Researcher: Which surface of the target does this antibody Fv cover? The target is a DUF4262 domain-containing protein from Mycobacteriaceae.

Target sequence: MCSDYYDLLQGKIRKAGWTVQYVESDRPPYAYTIGLHDWDVPELLITGVSRQRGLRLLDAVARKLVSGEVLTPGQQVSLPDGPLVEVVEVGHPDVHMGWAVAFGGPDIEALQLVWADGRGRWPWSAQFVDGRATQPVLGCRTLGASWP

Starting Fv: VH: EVQLQESGPSLVKPSQTLSLTCSVTGDSVDNHAASWIRKFPGNKLEYMGYIAVRGPIIYHPSLKSRISITRDTSKNQYYLQLNSVTTEDTATYYCASDDGAVWGAGTTVTVSS VL: DIVLTQSPATLSVTPGDSVSLSCRASQSVRNQLHWYQQKSHESPRLLIKYASTLMSGIPSRFSGSGSGTDFTLSINSVETEDFGMYFCQQDYRRRLTFGGGTKLEIK

The two are predicted to dock like this:
């Protein structure tokens, strides 16, 4: 049991409202939020980013969600000073977002912010050979009959 | 060591605005969240609101229409404003740290004509 | 709102007695239940966080148990300084509420 780290995260969440966990041992690295569940909004995840970029992008979207903005899987959103993003529901938060599940329970909702690169390519674009290896997509896209 | 101290008027007239200050020493309000809590005559506690470093301020639903919590980092203070007070707002008002481990001494406010 | 019901409202005991104070939540708060003591003319003091974690500097005669909806604060061998009000408080999903309190008084 990592009770000292649990207590550290708990303190950060209570002081800041939520915190961001960065996982660099995985290839590629990724980041996710912890504590957004307490605001009745989904946790957020982003892959294939540096620590600073991941923190900045996740925090920007988290602030939007807690202020009342809603993100729906399949939706595309332009981030302020950031990339175009497609929202993907995370299929297995318990596998990828261990600390978010530890605080929010096994039934948390989680959304991945999948970003398009500077050339407008998505990880799943046919012309982007290394796309999914560079930015793993941790859920199935919602290719809907209805767009929110 | 973090210390909190409430200050403000001890008497406020009905329909006026109650304004209280929580002064913080030993840490910065930039790095610290705080709560406002009040204790009524009869020893009932009510959580009024919570201000974190980030995110929206959380208010008790019954107070949301008339409460405001803010902070001033240059003075290292938190503030409580409660509009349109009635005699039912007579209470001892506390500020407390985010984890509930540190409380101010409290300030008693009477709402009376 | 999550309602916390504390019982009994008043508990009269002799120093040396062991006591248990109950707090029941109207819906599950998991382990996010905390216990405070407030003596006359003092600010509340956090005794126990997260149902069972004793705060530093609190005597070991205090203990907490429970999860979900039913929680207990226990005091083994009450001492004269323990008399006062006891409150439970929950902060599940940032919807903070207090229980009505239990007064522990000398018999």
């Amino acid at each position: 049991m990592c009770s000292d780290y649990y207590d550290l995260l708990q303190g950060k969440i209570r002081k800041a409202g939520w915190t961001v966990q960065y996982v660099e041992s995985d290839r590629p690295p990724y980041a996710y939020t912890i504590g957004l569940h307490d605001w009745d909004v989904p946790e957020l995840l982003i892959t294939g980013v540096s620590r600073q970029r991941g923190l900045r992008l996740l925090d920007a979207v988290a602030r939007k969600l807690v202020s009342g903005e809603v993100l729906t899987p399949g939706q595309q959103v332009s981030l302020p000073d950031g990339p175009l993003v497609e929202v993907v529901e995370v299929g297995h938060p318990d596998v990828h977002m261990g600390w978010a599940v530890a605080f929010g329970g096994p039934d948390i909702e989680a959304l991945q912010l999948v970003w398009a690169d500077g050339r407008g390519r998505w990880p799943w674009s046919a012309q982007f050979v290394d796309g999914r290896a560079t930015q793993p997509v941790l859920g199935c896209r919602t290719l809907g009959a209805s767009w929110p | 060591e973090v210390q909190l101290q409430e200050s403000g008027p001890s008497l406020v007239k009905p329909s006026q605005t109650l304004s209280l200050t929580c002064s913080v020493t030993g840490d910065s309000v930039d790095n610290h969240a705080a709560s406002w809590i009040r204790k009524f005559p009869g020893n009932k506690l009510e959580y009024m609101g919570y201000i974190a470093v980030r995110g929206p301020i959380i208010y008790h639903p019954s107070l949301k229409s008339r409460i405001s919590i803010t902070r001033d980092t240059s003075k290292n203070q938190y503030y409580l404003q409660l509009n349109s007070v009635t005699t039912e707002d007579t209470a001892t008002y506390y500020c407390a740290s985010d984890d509930g481990a540190v409380w101010g001494a409290g300030t008693t406010v009477t709402v009376s004509s | 709102d999550i309602v916390l019901t504390q019982s009994p409202a008043t508990l009269s005991v002799t120093p040396g007695d062991s006591v248990s104070l109950s707090c029941r939540a109207s819906q599950s708060v998991r382990n996010q239940l905390h216990w405070y003591q407030q003596k006359s003319h003092e600010s509340p003091r956090l005794l126990i966080k997260y149902a069972s974690t004793l705060m530093s500097g609190i005597p070991s005669r205090f203990s907490g148990s429970g999860s979900g909806t039913d929680f207990t604060l226990s005091i083994n061998s009450v001492e004269t300084e323990d008399f006062g009000m006891y409150f439970c408080q929950q902060d599940y999903r940032r919807r903070l509420t207090f229980g009505g309190g239990t007064k522990l008084e000398i018999k």

Modeller: It covers a largely helical patch, where charged R14, K15, D40 and D59 lie alongside aromatic W18 and W39. All structures and outcomes here are computed, not measured. Antibody residues carry HC or LC, for heavy or light chain, and unprefixed residues are the target's. Numbering is sequential along each chain. Each variant is made from, and compared with, the best design so far, called the reference.

Researcher: What does LC R93K do in CDR-L3?

Modeller: Predicted affinity is about the same, so the reference stays. Lysine keeps the salt bridge to D40 but loses arginine's hydrogen bond to H37. A new bond from LC R30 to the G104 backbone may compensate.

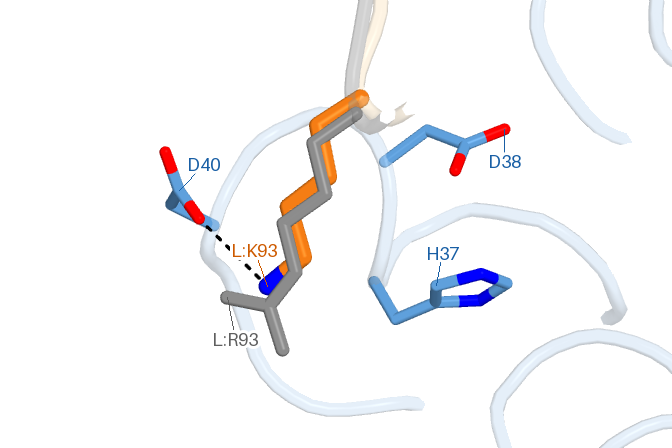
LC R93K beside H37, D38 and D40, with the old side chain gray, the new one orange and target residues blue. Each close-up shows one of several predicted models, with close polar atoms joined by dashes; the text follows the consensus of the predictions, so the two can differ.

Researcher: And LC R93N?

Modeller: The predicted effect is negative, and no reliable pose emerges. Since lysine is tolerated, short, neutral asparagine probably lacks the reach or charge to engage D40.

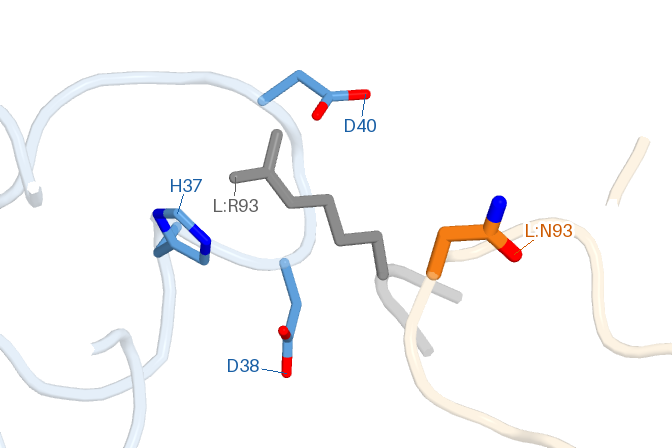
LC R93N laid onto the reference pose, near H37, D38 and D40.

Researcher: What about LC R93K together with LC R94N?

Modeller: The calculation has no real preference, so neither is kept. The pose shifts, leaving the lysine only grazing H37 and D38. LC N94 trades arginine's hydrogen bonds to the I13 and G17 backbones for one to the D38 backbone, and rests against W39.

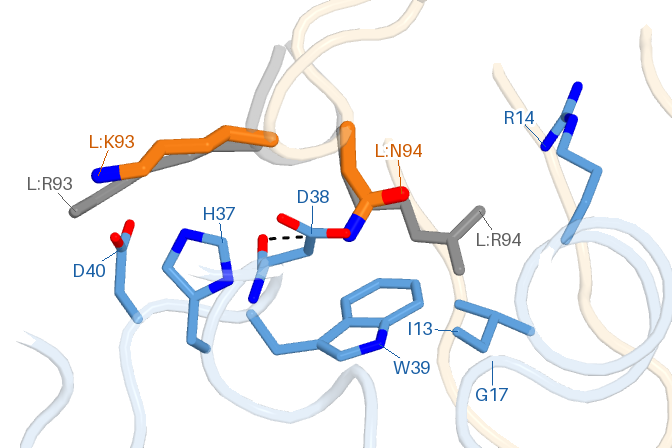
LC R93K and LC R94N with I13, G17, H37, D38, W39 and D40.

Researcher: How does HC P56R fare in CDR-H2?

Modeller: It is predicted to diminish binding. Proline sits against W39 and V66, a hydrophobic spot that plausibly suits a long, charged side chain poorly, though the variant's placement is uncertain.

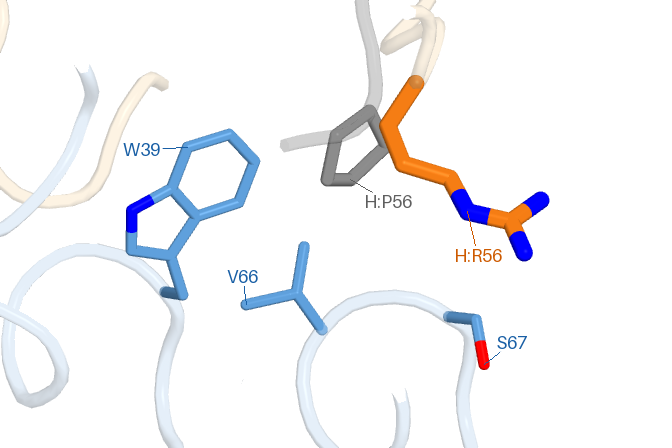
HC P56R near W39, V66 and S67.

Researcher: And LC Y50L, in CDR-L2?

Modeller: Predicted affinity increases, making this the reference. Leucine still lies against Q10 but gives up tyrosine's hydrogen bonds to Q10 and R14. Meanwhile HC D99 gains a salt bridge to R14, and HC N31 and LC N31 bond to K15 and Q10 respectively. The smaller side chain may let these polar partners settle in.

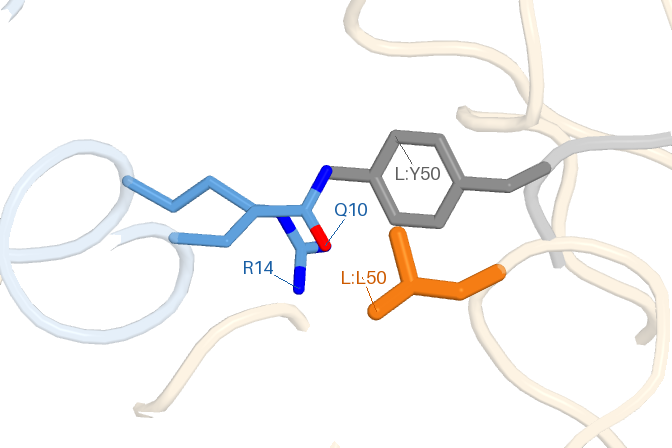
LC Y50L beside Q10 and R14.

Researcher: Suppose HC A33L in CDR-H1 joins HC A52N and HC R54N in CDR-H2.

Modeller: The modelled interaction gets weaker. Both replacements for alanine add packing around K15, but the pose moves, HC Y50 loses its bond to the R14 backbone, and HC N54 lacks arginine's salt bridge to D59. Those losses may outweigh the packing, though no single swap can be blamed.

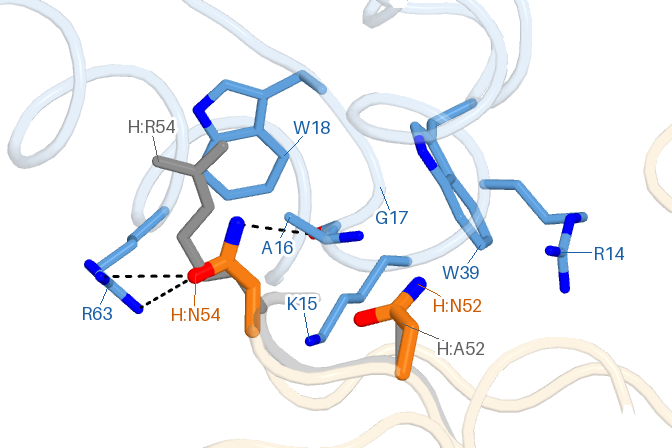
HC R54N and HC A52N near K15, A16, G17, W18 and R63.

Researcher: What about HC R54K and HC I58T, with LC D91Y in CDR-L3?

Modeller: The calculation favors the trio, and all three carry forward. Lysine keeps the D59 salt bridge, adds a backbone hydrogen bond with A16, and avoids arginine's close approach to positively charged R63. Threonine mostly withdraws from W39, while tyrosine replaces a salt bridge to R14 with packing. Reduced repulsion could explain the gain, but this variant cannot separate the swaps.

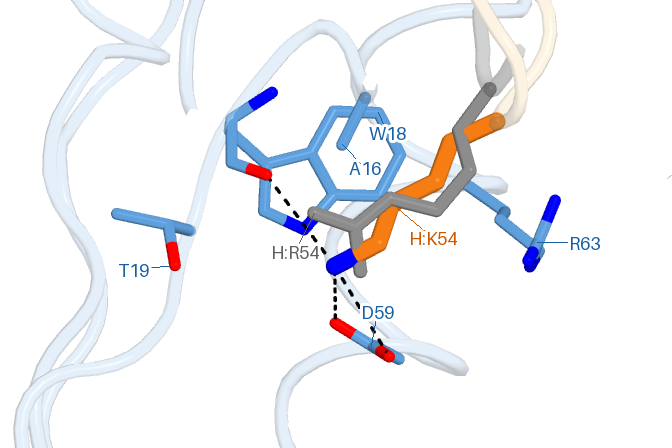
HC R54K among A16, W18, D59 and R63.

Researcher: And HC K54S with HC D98S, in CDR-H3?

Modeller: Predicted affinity decreases sharply, with no dependable pose. In the reference these residues form salt bridges to D59 and K15 respectively, and serine can supply neither.

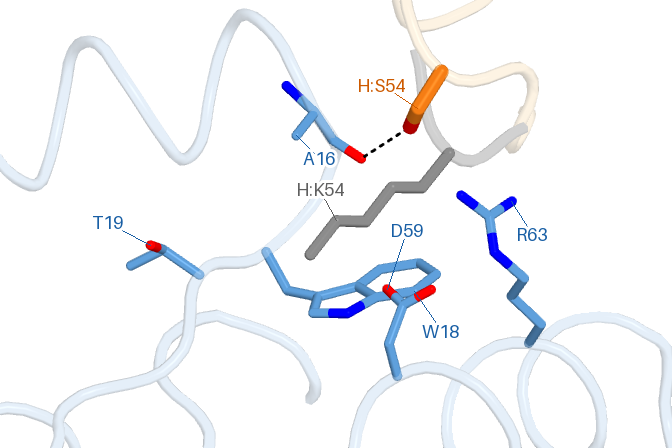
HC K54S near A16, W18, D59 and R63.

Researcher: What does HC K54V do alone?

Modeller: Its predicted effect is strongly negative, and the binding geometry is unresolved. This isolates the position: short, branched valine presumably cannot replace a side chain that lies along W18 and delivers a positive charge to D59.

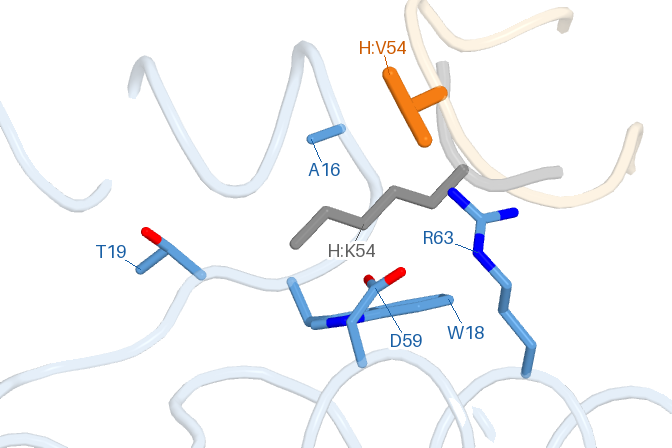
HC K54V near A16, W18, D59 and R63.

Researcher: How about HC V53A with HC D98N?

Modeller: The pair is heavily disfavored by the calculation and yields no trustworthy pose. Both original residues hold K15, valine through packing and a backbone bond, aspartate through charge. Trimming one and neutralizing the other probably loosens that grip, in unknown shares.

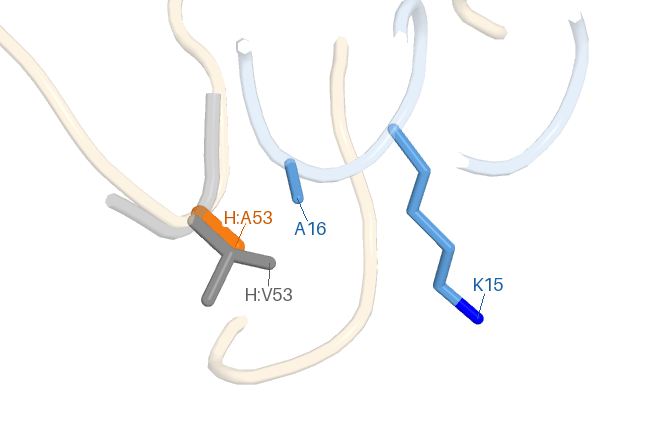
HC V53A beside K15 and A16.

Researcher: What if LC Y91D restores the aspartate?

Modeller: The modelled interaction gets stronger, and this becomes the reference. The salt bridge to R14 returns, and LC R30 gains a bond to the A102 backbone. So the earlier trio apparently owes its advantage to one or both HC swaps, despite the tyrosine.

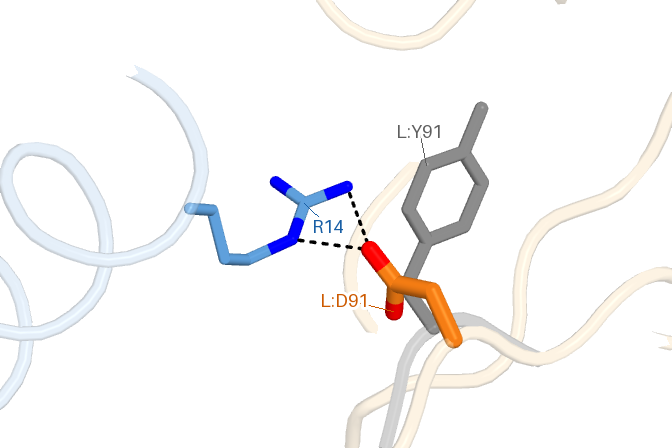
LC Y91D beside R14, with the old binder laid onto the new pose.

Researcher: And HC K54I with HC P56Y?

Modeller: They are predicted to diminish binding greatly, and the complex cannot be placed reliably. Isoleucine cannot pair with D59, and tyrosine may be too bulky where proline nestles against W18, W39 and V66.

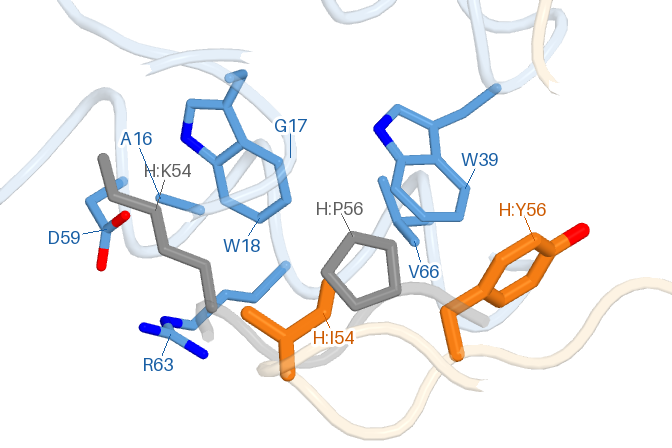
HC K54I and HC P56Y with W18, W39, D59, R63 and V66.

Researcher: What happens with LC Q32K, in CDR-L1, plus LC R94N?

Modeller: This is predicted to boost binding, and both swaps are kept. Lysine bonds to the F103 backbone, whereas glutamine bonds to Q10. Asparagine bonds to the D38 backbone and removes a positive charge beside R14, which gains hydrogen bonds from HC S35 and HC Y47, although HC D98 and HC D99 lose their salt bridges. Eased repulsion may help, but LC R94N brings no gain in its earlier pairing, so it cannot take sole credit.

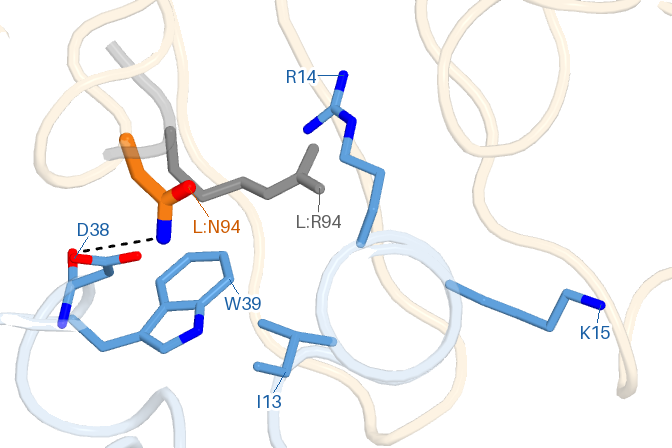
LC R94N near R14, D38 and W39.

Researcher: How about HC T58I, with LC R30K in CDR-L1 and LC L96Q in CDR-L3?

Modeller: The modelled interaction gets much weaker. Isoleucine regains contact with W39, but lysine loses arginine's bonds to the A102 and F103 backbones. LC Q96, like leucine, only brushes R14, which nevertheless loses its bonds to HC S35 and HC Y47. Either loss could matter.

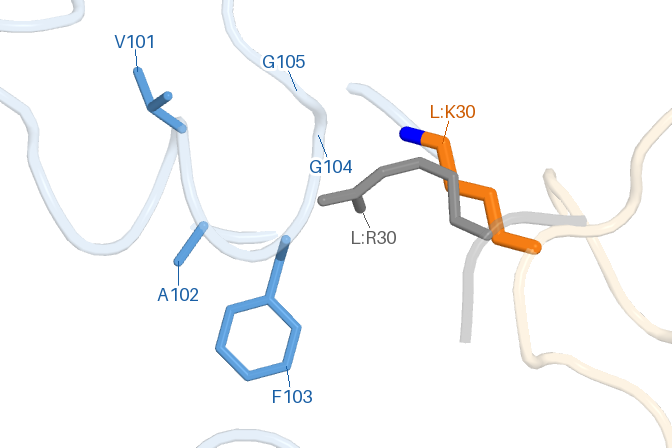
LC R30K near A102, F103 and G104.

Researcher: And LC R30G with LC R93N?

Modeller: Predicted affinity decreases steeply. Neither new residue keeps a stable contact, so the bonds to the A102, F103 and H37 backbones disappear, along with a salt bridge to D40. Both sites appear to need reach.

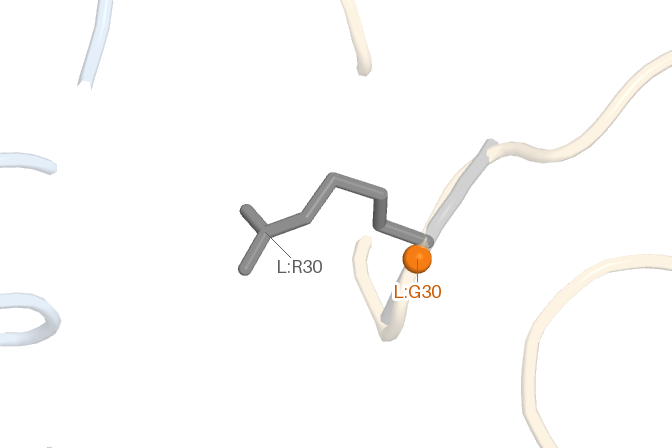
LC R30G, with the old binder laid onto the new pose and no target residue close enough to draw.

Researcher: Which design is best overall?

Modeller: The one carrying HC R54K, HC I58T, LC Q32K, LC Y50L and LC R94N. Its predicted binding is far better than the starting design's, and its interface is modelled with confidence.

Final Fv: VH: EVQLQESGPSLVKPSQTLSLTCSVTGDSVDNHAASWIRKFPGNKLEYMGYIAVKGPITYHPSLKSRISITRDTSKNQYYLQLNSVTTEDTATYYCASDDGAVWGAGTTVTVSS VL: DIVLTQSPATLSVTPGDSVSLSCRASQSVRNKLHWYQQKSHESPRLLIKLASTLMSGIPSRFSGSGSGTDFTLSINSVETEDFGMYFCQQDYRNRLTFGGGTKLEIK

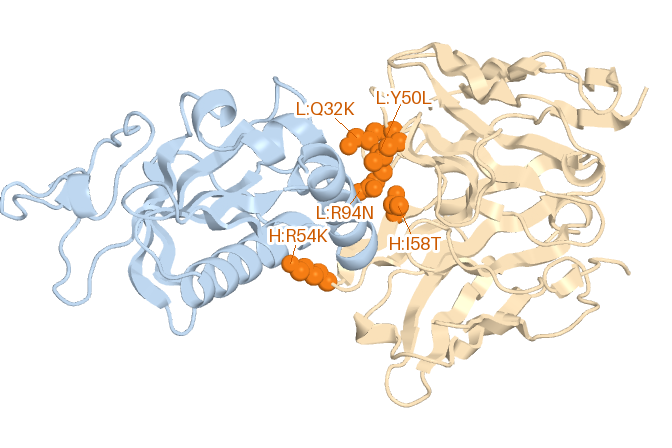
The final complex, with the target pale blue, the binder pale orange and side chains that differ from the start as orange spheres.

Researcher: So what does this target want from a binder?

Modeller: The predictions favor long, positive side chains facing its aspartates: HC K54 for D59, and LC R93, where lysine is tolerated, for D40. They favor compact HC P56 against the tryptophans, HC V53 and HC D98 around K15, and LC R30 reaching the A102 and F103 backbones, though those last three are judged only in combinations. Around Q10 and R14, they prefer LC L50 and LC D91 to tyrosines, and neutral LC N94 when paired with LC K32. They argue against short or uncharged residues at HC 54 and LC 93, bulk at HC 56 and, more tentatively, positive charge crowding R14 or R63.